Scientist: The target is molt-inhibiting hormone from Procambarus clarkii: RYVFEECPGVMGNRAVHGKVTRVCEDCYNVFRDTDVLAGCRKGCFSSEMFKLCLLAMERVEEFPDFKRWIGILNA

The starting nanobody, numbered sequentially along its chain, is: QLQLVESGGGLVQAGGSMRLSCAASGSISDYIMGWHRQAPGKQRELVAAILGGITAYDDSVKGRFTISRDNTKNTVYLQMNSLKVEDTAVYYCARDEDLYNESYYWGQGTQVTVSS

All structures and binding effects here are computed estimates that no experiment has checked.

The first candidate has Thr55→Ile in the binder's CDR2 and Leu99→Gln in its CDR3: keep or toss, binding-wise?

Colleague: Toss; predicted binding worsens. Neither this candidate nor the start can be placed reliably on the target, so contacts don't explain the drop, and neither swap can be singled out.

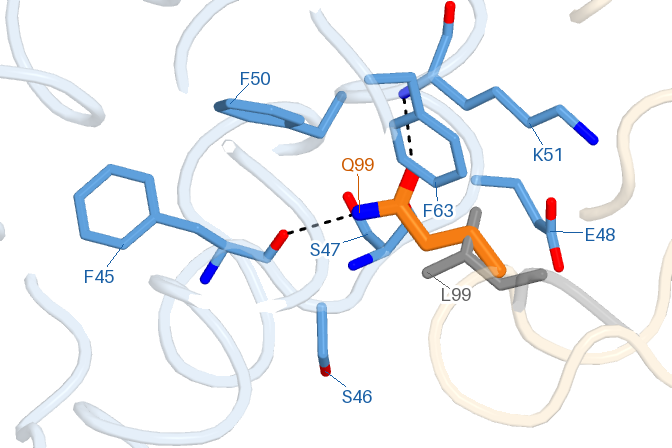
Leu99→Gln, with the old side chain in gray, the new one in orange, and target residues including Glu48, Phe50 and Lys51 in blue. Throughout, dashed lines are the polar contacts of just the one model drawn; the description keeps to bonds found in a majority of the models.

Scientist: Tell me whether Glu102→Gly, in CDR3, leaves binding better or worse than at the start.

Colleague: Neither; predicted binding looks about equal. The binder sheds an acidic side chain, but its placement remains uncertain. The start stays the best design so far.

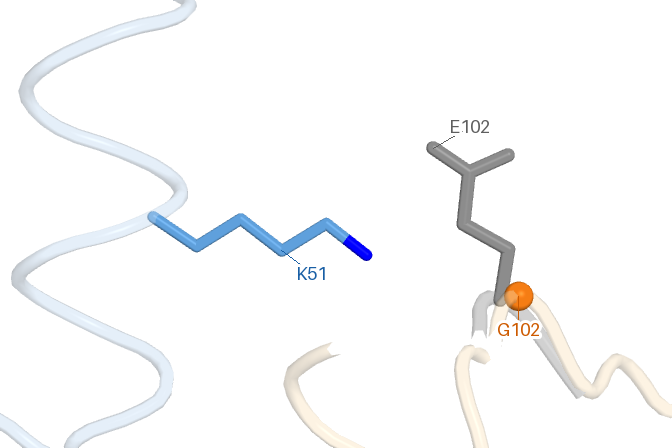
Glu102→Gly, shown with target Lys51.

Scientist: Is the interaction likely to be reinforced by Ile54→Val in CDR2?

Colleague: Yes, likely reinforced, and greatly. The model now gives a well-defined complex, with binder Val54 nestled against the target's Phe31, Val36, Met49 and Leu52, a hydrophobic patch formed by helices. Valine is one carbon smaller than isoleucine, which suggests that room there is limited. Val54 is carried forward.

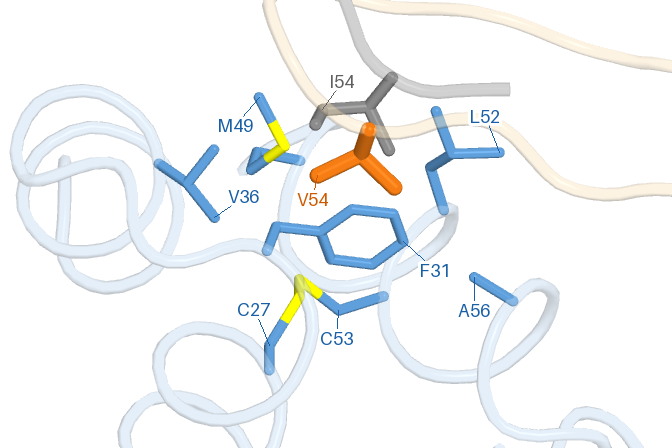
Ile54→Val among target residues including Phe31, Val36, Met49 and Leu52.

Scientist: Does the nanobody bind better with Ile32→Thr in CDR1 plus Val54→Leu?

Colleague: No, it is predicted to bind far worse. Binder Ile32 lies against target Glu48 and Leu52 beforehand, with Val54 in its patch, but the candidate has no dependable placement. Threonine may weaken a nonpolar contact, leucine may crowd the patch, or both.

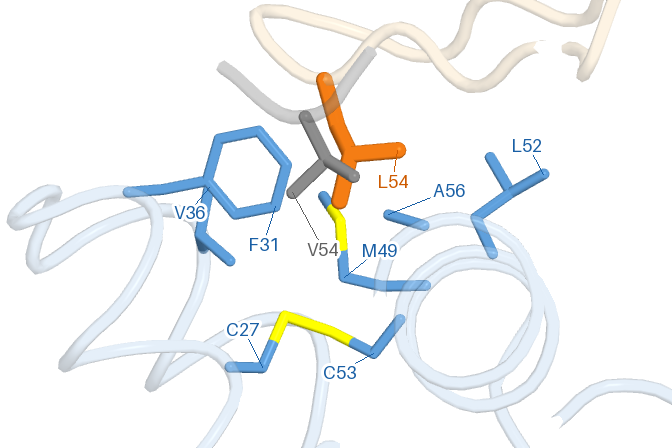
Val54→Leu, shown with target Phe31, Val36, Met49 and Leu52.

Scientist: Does Asp96→Arg, in CDR3, help or hurt?

Colleague: It hurts predicted binding badly. Binder Asp96 forms a salt bridge with target Lys51, though it also sits near the like-charged target Glu48. With arginine, the binding arrangement becomes uncertain. A long, positive side chain may be repelled by that lysine or simply fail to fit.

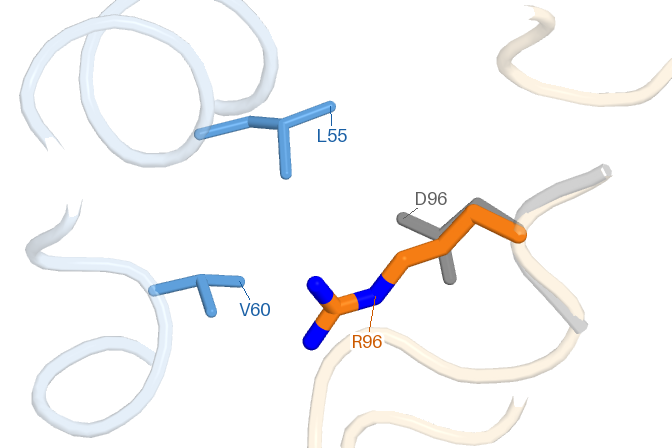
Asp96→Arg with target Leu55 and Val60, the old binder overlaid on the new pose.

Scientist: Is binding impaired by Tyr100→Trp, also in CDR3?

Colleague: Not at all; it's predicted to be enhanced. The tyrosine rests on target Lys67, whereas tryptophan also reaches target Phe63 and Ile70. Its larger ring probably covers more of this nonpolar helical surface. Nearby, binder Asp98 and Leu99 gain backbone hydrogen bonds to target Lys51, although Leu99 leaves Phe63. Trp100 joins Val54 in the best design so far.

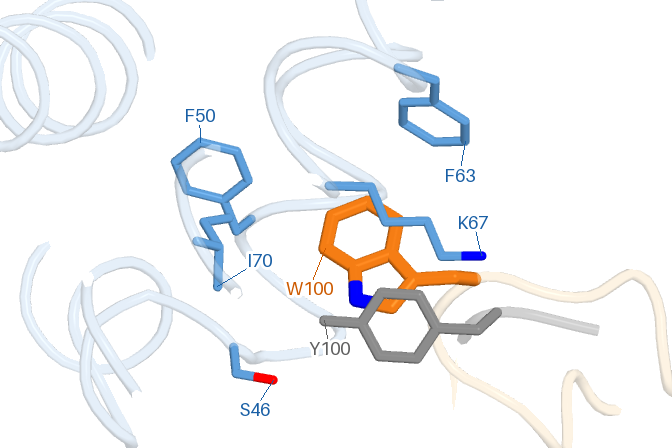
Tyr100→Trp, shown with target Phe63, Lys67 and Ile70.

Scientist: Ile32→Val together with Val54→Leu: keep or toss?

Colleague: Toss; modelled binding worsens sharply. Binder Val32 keeps contact with target Leu52 but gives up Glu48 and Lys51. Binder Leu54 touches the same patch as valine and adds target Cys27, Cys53 and Ala56, which could reflect crowding rather than a better fit. The salt bridge to target Lys51 also passes from binder Asp96 to Asp98. This candidate alone can't separate the two swaps.

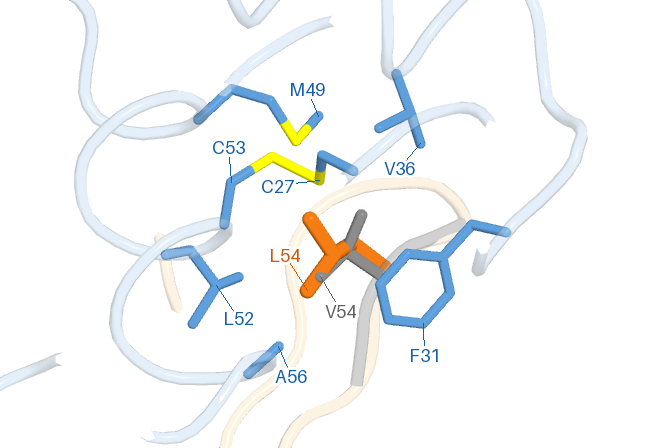
Val54→Leu among target residues including Cys27, Phe31, Cys53 and Ala56.

Scientist: Tell me whether Trp100→Phe leaves binding better or worse than in the best design so far.

Colleague: Worse, by prediction. Phenylalanine stays against target Lys67 and makes a backbone hydrogen bond to it, but loses Phe63 and Ile70. Binder Leu99 returns to Phe63, and the backbone hydrogen bonds from Asp98 and Leu99 to target Lys51 disappear. The smaller ring seems to anchor the loop less well.

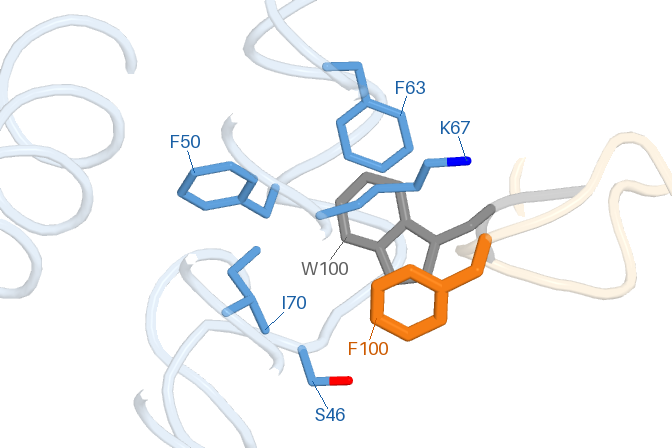
Trp100→Phe, shown with target Phe63, Lys67 and Ile70.

Scientist: Is the interaction likely to be reinforced by pairing Trp100→Phe with Asn101→Asp next door?

Colleague: No, likely undermined. Binder Asn101 only grazes target Lys51 and Lys67, while Asp101 makes a backbone hydrogen bond to the first and a salt bridge with the second. Here Phe100 even retains target Phe63, Lys67 and Ile70. Binder Asp98 loses its hydrogen bond to Lys51 and Leu99 its packing there, but the contacts don't fully account for the decline.

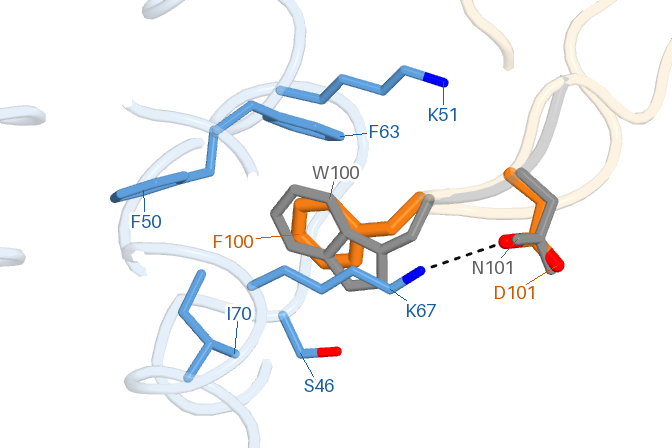
Trp100→Phe and Asn101→Asp, shown with target Lys51, Phe63, Lys67 and Ile70.

Scientist: Does the nanobody bind better with Ile32→Val and Trp100→Phe?

Colleague: No, predicted binding is about the same, so neither swap is kept. Val32 merely brushes target Glu48 and Leu52, and Phe100 trades target Lys67 and Ile70 for Lys51 and Val60 while keeping Phe63. It is unclear why the pair is tolerated when Phe100 alone is worse. Still, the result hints that Leu54 is the larger problem in the Val32 and Leu54 pairing.

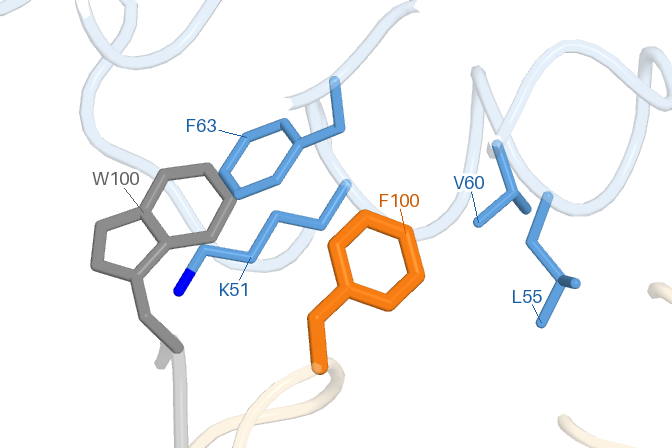
Trp100→Phe with target Lys51, Leu55, Val60 and Phe63, the old binder overlaid on the new pose.

Scientist: Does Leu99→Trp help or hurt?

Colleague: Neither, in the predictions. Binder Leu99 lies along target Ser46, Ser47, Glu48 and Lys51. Tryptophan keeps the backbone hydrogen bond to Glu48 and rests on target Phe50, Lys51, Lys67 and Ile70, but binder positions 98 and 99 lose their backbone hydrogen bonds to Lys51. Gains and losses may cancel, and Leu99 stays.

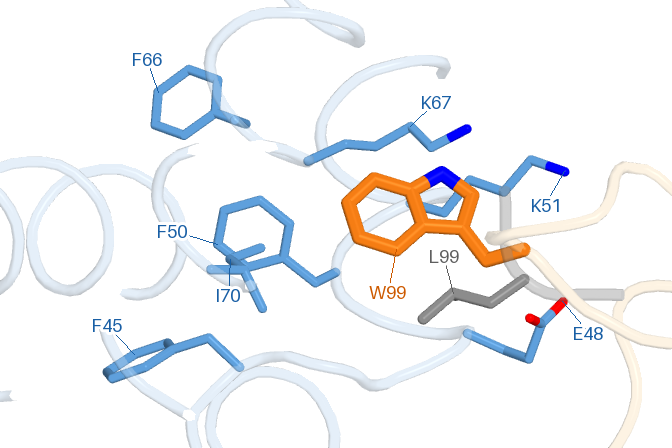
Leu99→Trp, shown with target Glu48, Phe50, Lys51, Lys67 and Ile70.

Scientist: Is binding impaired by Val54→Leu with Trp100→Tyr?

Colleague: Yes, it's predicted to be severely impaired. Val54 and Trp100 each hold a hydrophobic patch, and with both replaced the model finds no convincing placement. Tyrosine already ranks below tryptophan here, and leucine may again be too bulky, but their shares of the loss are unknown.

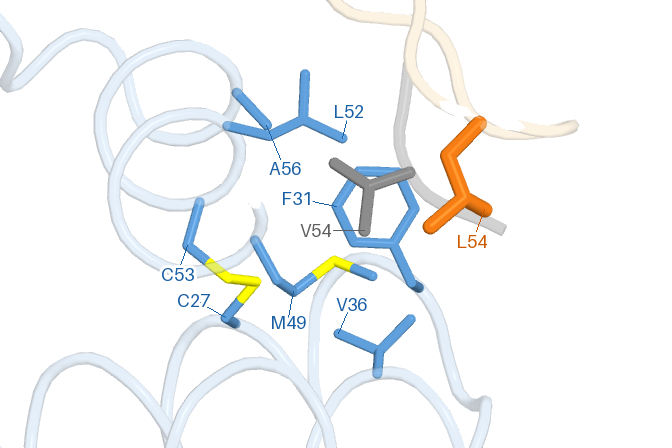
Val54→Leu, with target Phe31, Val36, Met49 and Leu52 among the residues drawn.

Scientist: Asp96→Ile with Asn101→Asp: keep or toss?

Colleague: Keep; predicted binding improves. Binder Ile96 makes no consistent target contact, so that position loses both its salt bridge with target Lys51 and its like-charge approach to Glu48. Binder Asp98 takes over both. Asp101 turns asparagine's faint contact into a salt bridge with target Lys67, and binder Leu99 gains target Leu55. Pairing each lysine with an acid plausibly helps, though neither swap can be credited alone. Both are carried forward.

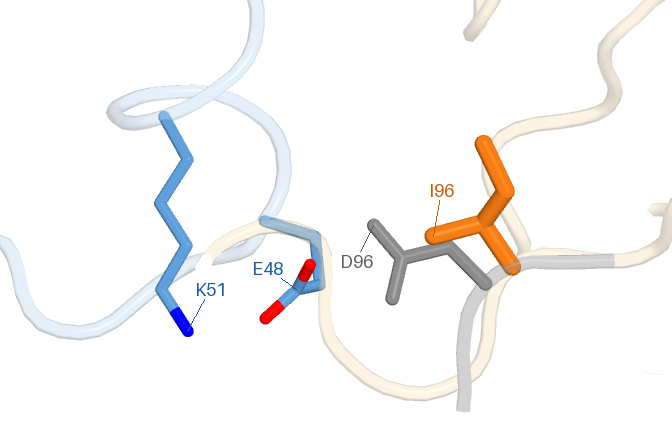
Asp96→Ile, shown with target Glu48 and Lys51.

Scientist: Tell me whether Trp100→Gln leaves binding better or worse than in that design.

Colleague: Far worse, as modelled. Binder Trp100 now spans target Lys51, Phe63, Phe66, Lys67 and Ile70, while glutamine reaches only Lys51 and Phe63. Binder Asp101 also loses its salt bridge, and binder Leu51 comes away from target Glu48. A smaller, polar side chain appears to be a poor substitute for the broad ring.

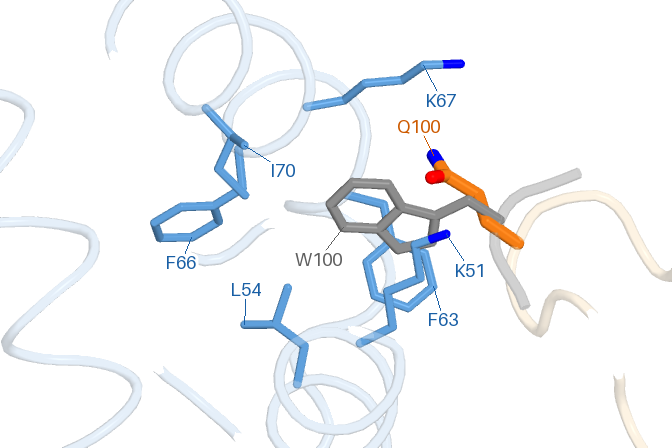
Trp100→Gln, shown with target Lys51, Phe63, Phe66, Lys67 and Ile70.

Scientist: Is the interaction likely to be reinforced by Ile32→Val with Trp100→Glu?

Colleague: No, likely undermined, and heavily. Glu100 forms a salt bridge with target Lys67 and touches Pro64, but tryptophan's hydrophobic contacts are gone. Val32 stays on target Glu48 and Leu52 and adds a backbone hydrogen bond to Glu48. The binder shifts, and its framework Lys62 loses a salt bridge with target Glu58. The new polar contacts apparently don't make up for what is lost.

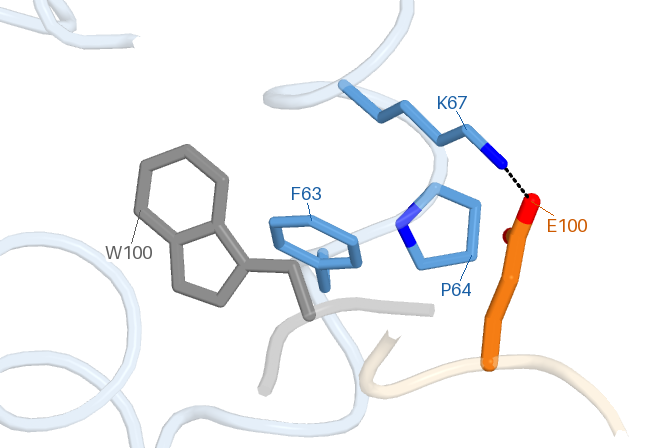
Trp100→Glu with target Phe63, Pro64 and Lys67, the old binder overlaid on the new pose.

Scientist: Which design comes out best overall?

Colleague: The one carrying Ile54→Val, Asp96→Ile, Tyr100→Trp and Asn101→Asp. It is predicted to bind far better than the start, with a confidently modelled interface. Its sequence is: QLQLVESGGGLVQAGGSMRLSCAASGSISDYIMGWHRQAPGKQRELVAAILGGVTAYDDSVKGRFTISRDNTKNTVYLQMNSLKVEDTAVYYCARIEDLWDESYYWGQGTQVTVSS

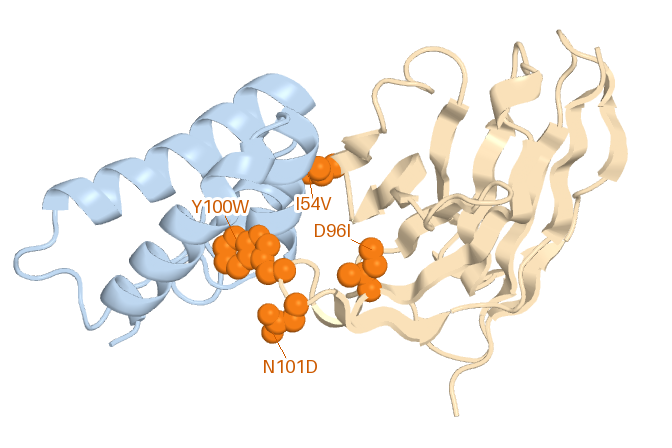
The final complex, with the target in pale blue, the binder in pale orange, and side chains that differ from the start as orange spheres.

Scientist: What does this target want from a binder?

Colleague: The predictions favor two hydrophobic anchors of different sizes. At binder position 54, a small valine suits the patch of target Phe31, Val36, Met49 and Leu52. At position 100, a broad tryptophan suits target Phe63, Phe66, Ile70 and the neighboring lysines. Binder Ile32, Leu51, Ala56 and Leu99 add nonpolar contacts along the target helix from Glu48 to Ala56.

They also favor complementary charges around those anchors: binder Asp98 with target Lys51, Asp101 with target Lys67, and Lys62 with target Glu58. Binder position 96 can do without its acid, at least alongside Asp101.

They argue against arginine at 96, against isoleucine at 54, and probably against leucine there, though it only appears with other swaps. At 100, smaller rings generally fare worse, and candidates with glutamine or glutamate fare far worse.